Serial substitutions in a nanobody against a SYY-like tyrosine–tRNA ligase C-terminal domain protein from Bacteroidales

Target, Tyrosine--tRNA ligase SYY-like C-terminal domain-containing protein (possibly one domain of it): MEEGVKLADLLTEHAAVFPSKGEMRKMVQGGGVSINKEKVTDPYAESSTAMLLNDKYILVQRGKKNYYLITAV
Starting binder, a nanobody of 121 residues: QVQLVESGGGLVQAGGSLRLSCAASGFTYPINSVWWYRQAPGKEREWVAAINMASGNTWYADSVKGRFTISRDNAKNTVYLQMNSLKPEDTAVYYCNVLERVTPHTFRLYWGQGTQVTVSA

Modelled complex:
Amino acid sequence: MEEGVKLADLLTEHAAVFPSKGEMRKMVQGGGVSINKEKVTDPYAESSTAMLLNDKYILVQRGKKNYYLITAV
Amino acid sequence: QVQLVESGGGLVQAGGSLRLSCAASGFTYPINSVWWYRQAPGKEREWVAAINMASGNTWYADSVKGRFTISRDNAKNTVYLQMNSLKPEDTAVYYCNVLERVTPHTFRLYWGQGTQVTVSA
Repeated sequence: MEEGVKLADLLTEHAAVFPSKGEMRKMVQGGGVSINKEKVTDPYAESSTAMLLNDKYILVQRGKKNYYLITAV
Repeated sequence: QVQLVESGGGLVQAGGSLRLSCAASGFTYPINSVWWYRQAPGKEREWVAAINMASGNTWYADSVKGRFTISRDNAKNTVYLQMNSLKPEDTAVYYCNVLERVTPHTFRLYWGQGTQVTVSA
């Protein structure tokens, strides 16, 4: 099984989208988090290595108004 | 202008150690995180370890916990991967990648060219 950076770590520690893992998971459960326009439904999901390698952009939407963008260079 | 240079790879016997370096230069904005990935022949690239450059917090894949240590030298913008108790299964090209924080909401992700690690039985 391929192992990747956990989504909770990506969105709190690395990209600083949420102030804590608890806040991230609550918003995921409420349907308020999307990655590349696809809703995140599992609050304990792991990010895949393929997502970080194959996507030119990772667009994180937090709620209706907050966007975070990671661009592969 | 931006450069990521991995070094420290080589041939080592099983049970041995190597220390990889990822030297980052030419970045305009702060480096937030550095990750190590590896890719063995015929396999997909997999994540190995990560470090947050400000906090010093570290994370490891289960396959390397207890054997590998990621560390940083912020004065040199360099990240190290100390690999102990190496196994033939650790044979791969090792890549660093760098997450640059351009604004609070925008980041750039850079990949290095890779360094070969070969572990003989």

Tyrosine–tRNA ligases attach tyrosine to its matching tRNA. The site considered here combines three parts of the target: a helical stretch with Asp9, Leu10, Glu13 and His14, followed by the loop residues Ala15 and Ala16; a strand from Asn66 to Ala72, ending at Val73; and a second helical patch with Thr49, Leu52 and Leu53. The N-terminal loop, with Glu3 and Val5, lies at the margin. Every structure and every outcome below is a computed prediction, not a measurement.

In the starting model, the binder's CDR3 runs along the target strand. Backbone hydrogen bonds link His105, Phe107 and Leu109 to target Leu69, Ile70's neighbor Thr71, and Val73. Asn32 and Ser33 in CDR1, Asn52, Asn57 and Trp59 in CDR2, and Leu99 in CDR3 meet the helix around target Glu13 and His14. Framework residues Tyr37, Arg45 and Trp111 cover target Thr49 and Leu53. Each trial is compared with the reference, the best design so far, and its substitutions are carried forward only if it is predicted to improve on that reference.

Trial 1 is Leu99 to Ser, in CDR3. The variant's predicted binding to the target is weaker than that of the reference, which stays in place. Leu99 rests against target His14; the model does not place Ser99 reliably enough to read its contacts. A likely reason is that the small, polar serine offers less nonpolar surface to the histidine.

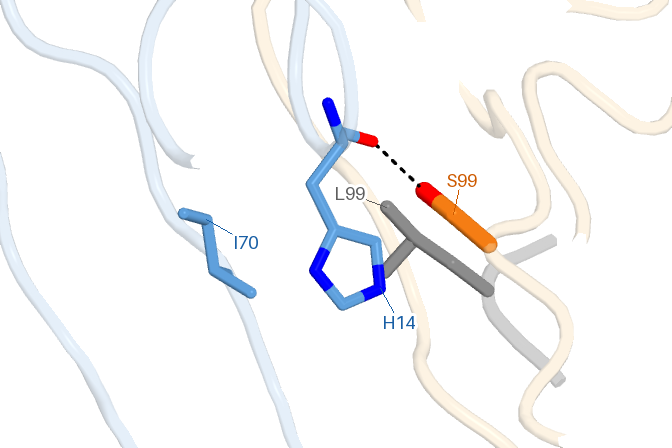
Close-up of Leu99 to Ser, with the old side chain in gray, the new one in orange and target residues His14 and Ile70 in blue. Dashes in these pictures mark polar contacts in a single prediction; some don't hold up in repeat predictions, and the text doesn't count them.

Trial 2 combines Asn52 to Ser in CDR2 with Leu109 to Ala in CDR3. For the binder in complex with the target, the pair is predicted to reduce affinity strongly, and neither substitution is kept. Asn52 hydrogen-bonds to the backbone of target Glu13, while the backbone of Leu109 pairs with target Thr71 and Val73. No dependable contacts can be read for either new residue. Both side chains become smaller, which may cost contact, but the trial cannot divide the loss between them.

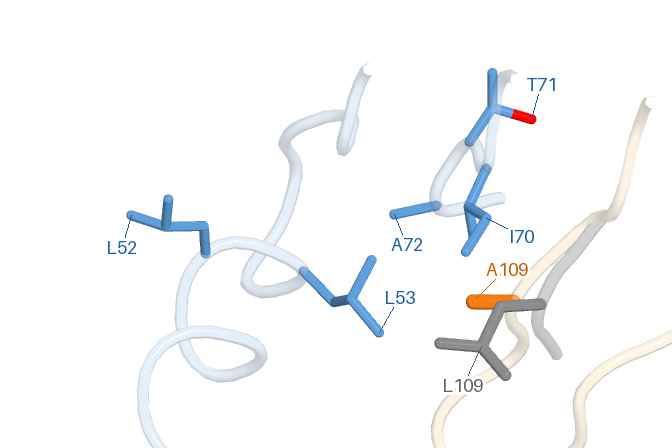
Close-up of Leu109 to Ala, with target residues Leu52, Leu53, Ile70, Thr71 and Ala72.

Trial 3 combines Thr106 to Glu with Phe107 to Tyr, neighbors in CDR3. This pair is predicted to raise affinity, and the design carrying both becomes the reference. Residue 106 only grazes target Leu69 before and after. Tyr107 keeps the contacts of Phe107 with target Ala15 and Ile70, as well as the backbone pairing with Leu69 and Thr71, and adds a hydrogen bond to the backbone of target Ala16. Leu99 also gains contact with target Ala15. The added hydroxyl may contribute, although the two substitutions are not separated.

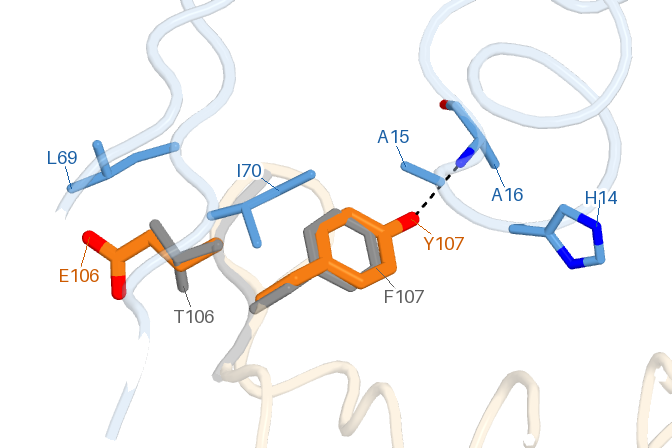
Close-up of Phe107 to Tyr and Thr106 to Glu, with target residues His14, Ala15, Ala16, Leu69 and Ile70.

Trial 4 is Arg108 to Asn, in CDR3. The binder bearing it is predicted to hold the target better than the reference does, so Asn108 is carried forward. Both side chains lie against target Val73. Elsewhere, Asn32 gains a hydrogen bond to the backbone of target Glu13, and Trp111 gains one to the backbone of target Leu52. Replacing a long, charged side chain with a shorter, neutral one beside a valine plausibly helps.

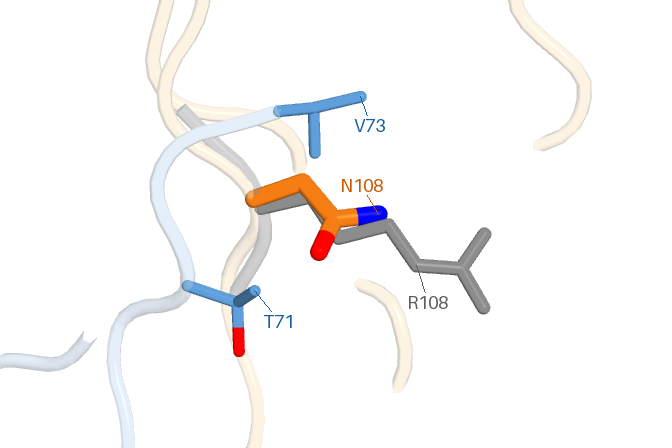
Close-up of Arg108 to Asn, with target residues Thr71 and Val73.

Trial 5 is Asn57 to Asp, in CDR2. The interface is predicted to be much less stable after this change, and the reference is retained. Asn57 sits at the edge of target Glu13, touching it only lightly in the current reference. Asp57 has no trustworthy modelled contacts. The swap places a negative charge near an acidic target residue, so repulsion is a reasonable inference.

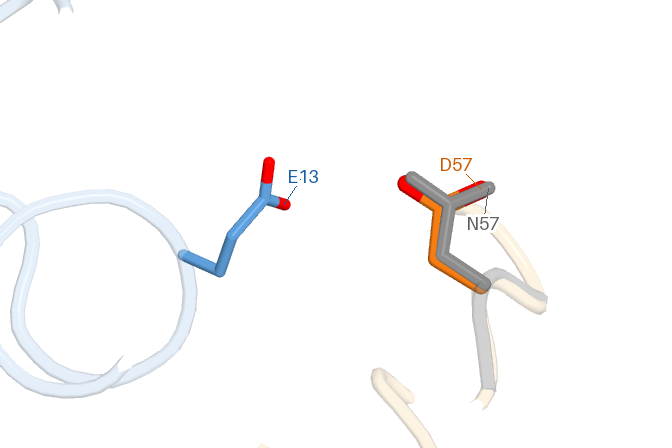
Close-up of Asn57 to Asp, laid onto the earlier design's pose, with target residue Glu13.

Trial 6 combines Leu99 to Val with Tyr107 to Glu, both in CDR3. The variant's predicted binding is far weaker than that of the reference, and the reference does not change. Leu99 lies against target His14 and Ala15; Tyr107 covers target Ala15 and Ile70 and hydrogen-bonds to the backbone of Ala16. Neither replacement can be positioned with confidence. Glutamate's charge fits poorly beside alanine and isoleucine, which may matter, but the share due to Val99 is unknown.

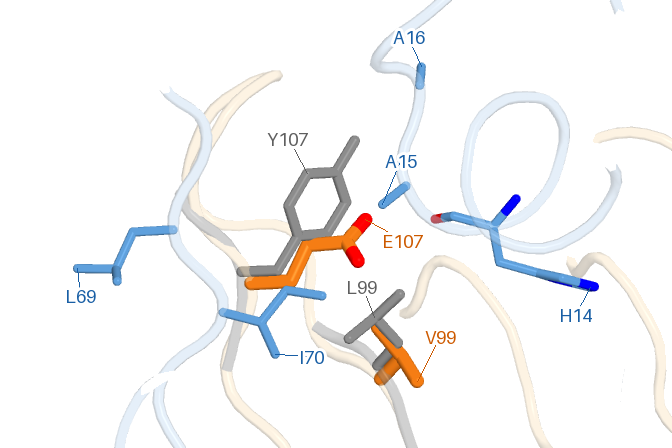
Close-up of Tyr107 to Glu and Leu99 to Val, laid onto the earlier design's pose, with target residues His14, Ala15, Ala16, Leu69 and Ile70.

Trial 7 is Tyr110 to Met, in CDR3. For the binder in complex with the target, this is predicted to be a strongly affinity-reducing change, and Tyr110 stays. The tyrosine rests on target Val73, whereas the methionine's contacts cannot be read with any certainty. Methionine is also nonpolar, so the contacts do not explain so large a loss.

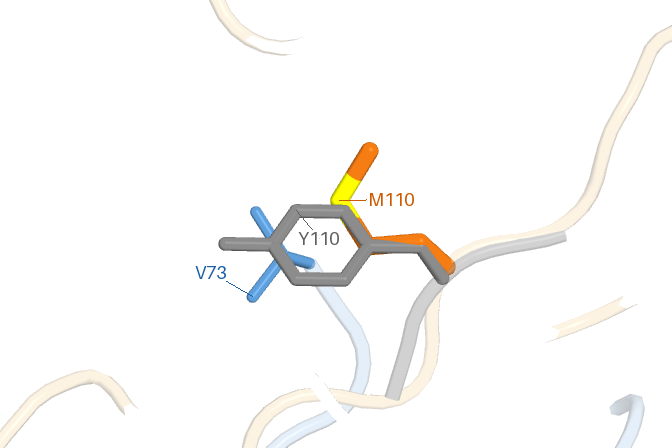
Close-up of Tyr110 to Met, laid onto the earlier design's pose, with target residue Val73.

Trial 8 combines His105 to Leu with Tyr110 to Asn, both in CDR3. Together they are predicted to lower affinity greatly, and the reference stands. His105 hydrogen-bonds to the backbone of target Tyr67, lies against target Tyr68 and pairs through its backbone with target Leu69; Tyr110 covers target Val73. The new contacts are unresolved. Leucine cannot make the histidine's side-chain hydrogen bond, a possible part of the loss, but the effects of the two changes remain mixed.

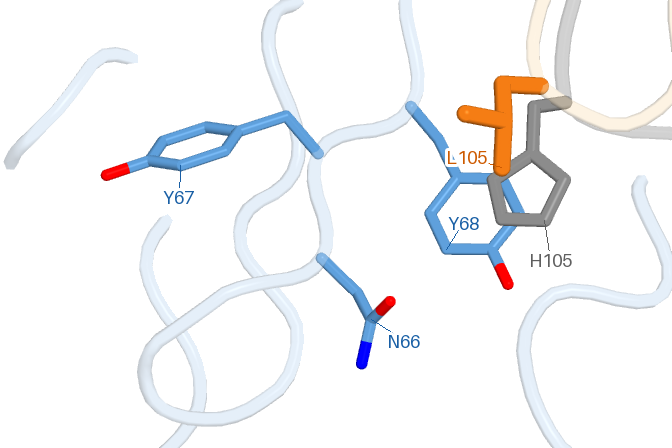
Close-up of His105 to Leu, with target residues Asn66, Tyr67 and Tyr68.

Trial 9 combines Arg101 to Tyr with Asn108 to Asp, both in CDR3. The binder bearing the pair is predicted to hold the target far worse than the reference does, and neither change is kept. Arg101 only skims target Ala16, and Asn108 lies against target Val73. The model gives no reliable position for either new side chain. Asp108 puts a charge beside a nonpolar valine, which may be unfavorable, but the loss of Arg101 could contribute equally.

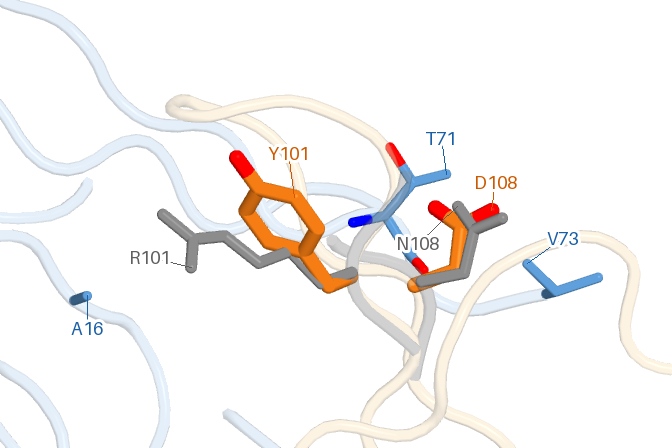
Close-up of Asn108 to Asp and Arg101 to Tyr, laid onto the earlier design's pose, with target residues Ala16, Thr71 and Val73.

Trial 10 is His105 to Met, in CDR3. The interface is predicted to be less stable than before, and His105 remains. Met105 still covers target Tyr68 and keeps the backbone pairing with Leu69, but the hydrogen bond to the backbone of target Tyr67 disappears. Methionine's side chain cannot replace that bond, which plausibly accounts for some of the loss. Trp47 and Trp59 also lose contacts with target Glu3 and Asp9, while Asn52 gains a hydrogen bond to target Glu13.

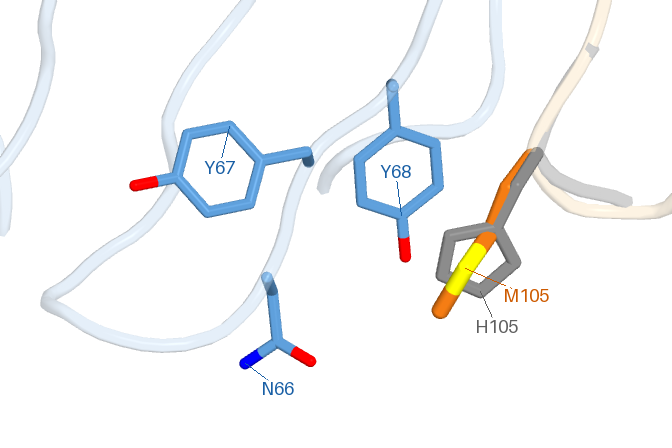
Close-up of His105 to Met, with target residues Asn66, Tyr67 and Tyr68.

Trial 11 is Trp35 to Phe, in CDR1. The variant's predicted binding is on par with that of the reference, which keeps Trp35. The tryptophan touches target Val5, Leu10 and His14; the smaller phenylalanine keeps Val5 and His14 but gives up Leu10. Asn32 gains contact with His14, and Trp111 loses its hydrogen bond to the backbone of Leu52. A second aromatic ring appears to serve about as well here.

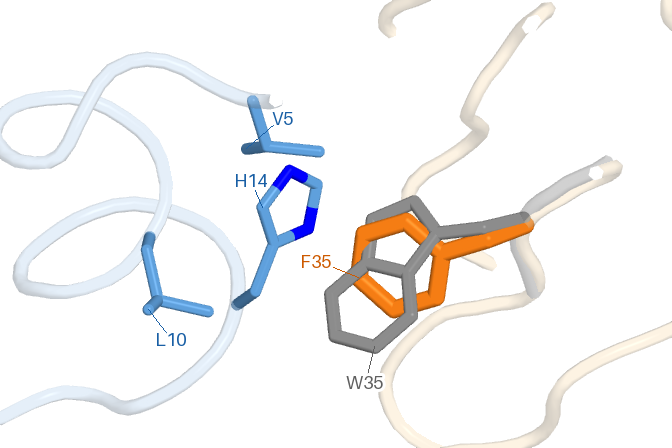
Close-up of Trp35 to Phe, with target residues Val5, Leu10 and His14.

Trial 12 is Asn32 to Trp, also in CDR1. For the binder in complex with the target, it is predicted to reduce affinity strongly, so Asn32 stays. Trp32 retains hydrogen bonds to the backbone of target Glu13 and His14 and adds contact with the His14 side chain. However, Ser33 loses its hydrogen bond to His14, Trp47 loses Glu3 and Leu109 loses Leu52. The bulk of tryptophan may disturb these neighboring contacts.

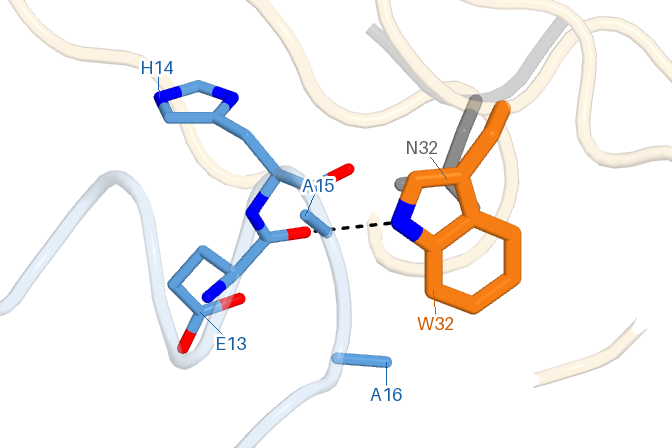
Close-up of Asn32 to Trp, with target residues Glu13, His14, Ala15 and Ala16.

Trial 13 is Tyr107 to Met, in CDR3. It is predicted to leave affinity about unchanged, and the reference keeps Tyr107. Met107 still covers target Ala15 and Ile70 and preserves the backbone pairing, but loses the hydrogen bond to the backbone of Ala16. Arg101 gains hydrogen bonds to the backbone of target His14 and Ala15, which may compensate.

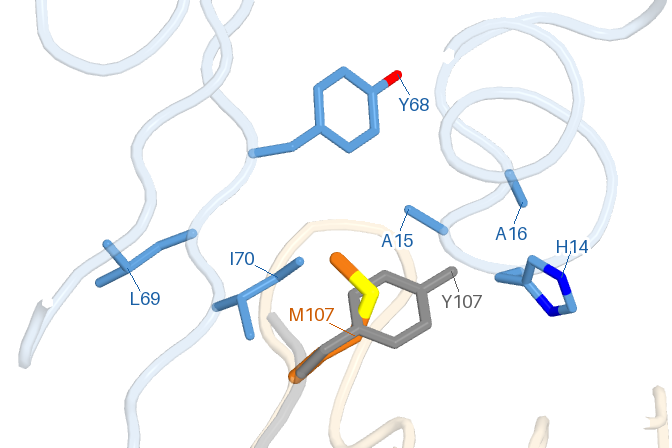
Close-up of Tyr107 to Met, with target residues His14, Ala15, Ala16, Tyr68, Leu69 and Ile70.

Trial 14 is Leu99 to Asn, in CDR3. The binder bearing it is predicted to hold the target far worse than the reference does, and Leu99 is retained. The leucine lies against target His14 and Ala15; the asparagine has no contacts that can be trusted. A polar amide is probably a poor substitute for a nonpolar side chain at this spot.

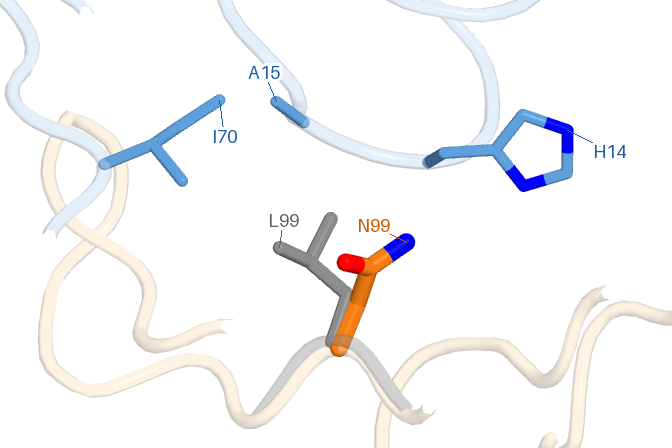
Close-up of Leu99 to Asn, laid onto the earlier design's pose, with target residues His14, Ala15 and Ile70.

Trial 15 is Asn32 to His, in CDR1. The interface is predicted to be much less stable, and the reference is unchanged. Asn32 hydrogen-bonds to the backbone of target Glu13 and His14, but no secure placement emerges for His32. Its larger ring may not fit the space that asparagine occupies.

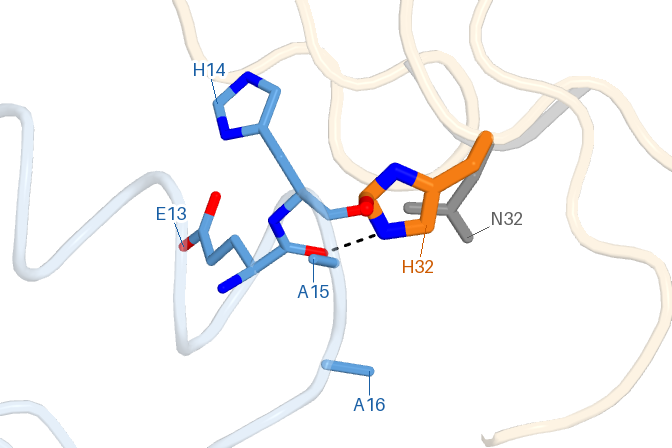
Close-up of Asn32 to His, with target residues Glu13, His14, Ala15 and Ala16.

Trial 16 combines Asn32 to Tyr in CDR1 with Glu106 to Asp in CDR3. The variant's predicted binding is far weaker than that of the reference, and both changes are dropped. Tyr32 covers target His14, Ala15 and Ala16 but loses the hydrogen bonds to the backbone of Glu13 and His14. Residue 106 grazes target Leu69 in either form. Leu99 and Leu109 lose contact with Ala15 and Leu52. The larger ring at position 32 is a plausible cause, though the pair does not prove it.

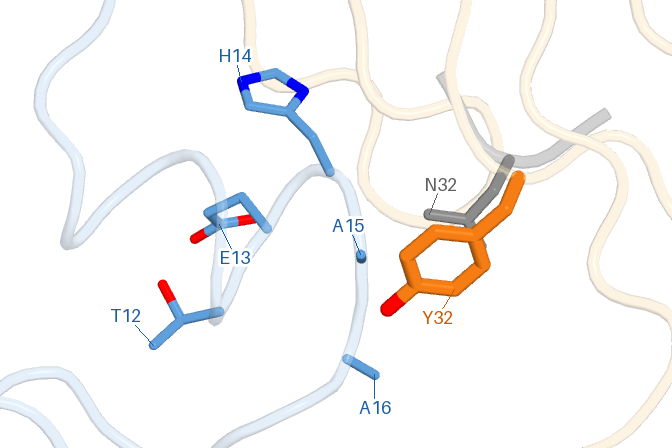
Close-up of Asn32 to Tyr, with target residues Thr12, Glu13, His14, Ala15 and Ala16.

Trial 17 combines Trp59 to Phe in CDR2 with Leu99 to Ile in CDR3. For the binder in complex with the target, the pair is predicted to reduce affinity, and the reference remains. Trp59 hydrogen-bonds to target Asp9 and covers Asp9, Glu13 and His14; Phe59 reaches only Glu13. Ile99 keeps His14 but loses Ala15. Phenylalanine cannot supply the lost side-chain hydrogen bond, yet the two substitutions cannot be judged separately.

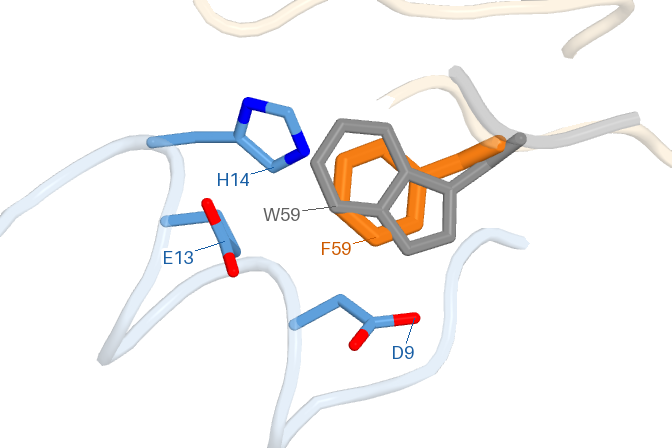
Close-up of Trp59 to Phe, with target residues Asp9, Glu13 and His14.

Trial 18 combines Trp59 to Asn in CDR2 with Tyr110 to Leu in CDR3. Together they are predicted to raise affinity, and the design with both becomes the reference. Asn59 has no lasting contact with the target, so all of Trp59's contacts are given up, while Leu110 still covers target Val73. Ser33 gains a hydrogen bond to the backbone of target Glu13, its own backbone bonds to His14, and Trp35 reaches Asp9. These gains may offset the loss, but the contacts do not settle which substitution helps.

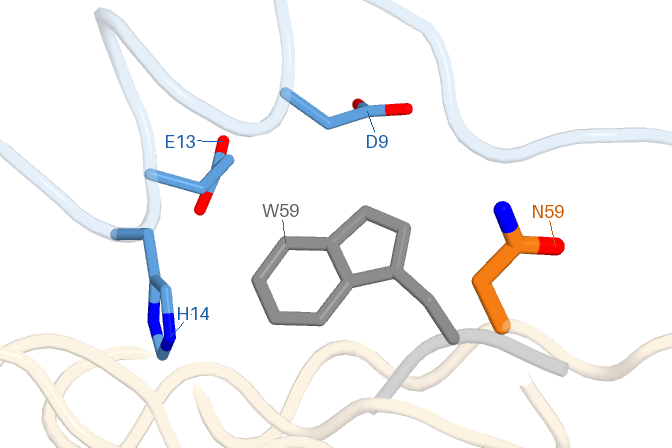
Close-up of Trp59 to Asn, with target residues Asp9, Glu13 and His14.

Trial 19 is Leu109 to Gln, in CDR3. The binder bearing it is predicted to hold the target far worse than the reference does, and Leu109 stays. The leucine covers target Leu52, and its backbone pairs with Thr71 and Val73; the contacts of Gln109 are too uncertain to describe. A polar side chain facing a leucine is a likely source of the loss.

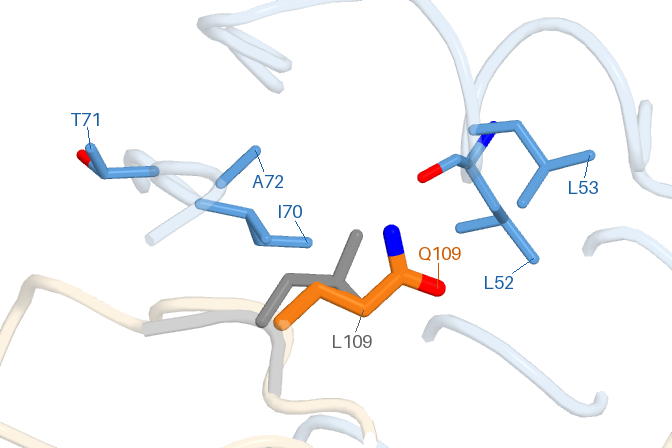
Close-up of Leu109 to Gln, laid onto the earlier design's pose, with target residues Leu52, Leu53, Ile70, Thr71 and Ala72.

The best design overall is the one from trial 18, with Trp59 to Asn, Thr106 to Glu, Phe107 to Tyr, Arg108 to Asn and Tyr110 to Leu. It is predicted to bind far better than the starting binder, through an interface modelled with moderate confidence.
Final binder: QVQLVESGGGLVQAGGSLRLSCAASGFTYPINSVWWYRQAPGKEREWVAAINMASGNTNYADSVKGRFTISRDNAKNTVYLQMNSLKPEDTAVYYCNVLERVTPHEYNLLWGQGTQVTVSA

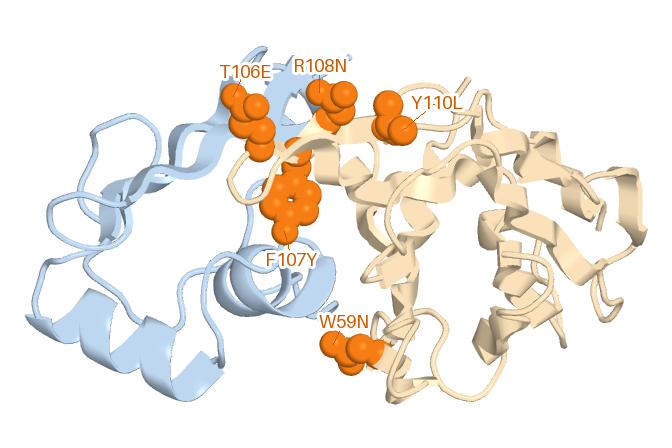
The whole final complex, with the target in pale blue, the binder in pale orange and the side chains that differ from the start as orange spheres.

Taken together, the predictions favor a binder whose CDR3 pairs with the target strand from Leu69 to Val73 while CDR1 holds the helix end at Glu13 and His14. Position 32 favors the small, polar asparagine: tryptophan and histidine each fare far worse alone, as does tyrosine in a pair. Position 35 accepts either tryptophan or phenylalanine. Position 99 favors leucine against His14 and Ala15; serine and asparagine lose affinity on their own, and valine and isoleucine appear only in losing pairs. Position 105 favors histidine, which combines contact with Tyr68 and a hydrogen bond to the backbone of Tyr67. Position 107 tolerates tyrosine or methionine over Ala15, while glutamate appears only in a losing pair. Position 109 favors leucine near Leu52, since glutamine fails alone and alanine fails in a pair. Beside Val73, asparagine is preferred to arginine at position 108. At position 110 leucine succeeds within a pair, yet methionine fails alone, so nonpolar character is not a sufficient guide. Trp59 appears dispensable when Asn59 is combined with Leu110, though not demonstrably by itself. The clearest things to avoid are bulk at position 32, polar replacements for Leu99 or Leu109, and an added acid at position 57, close to the target's Glu13.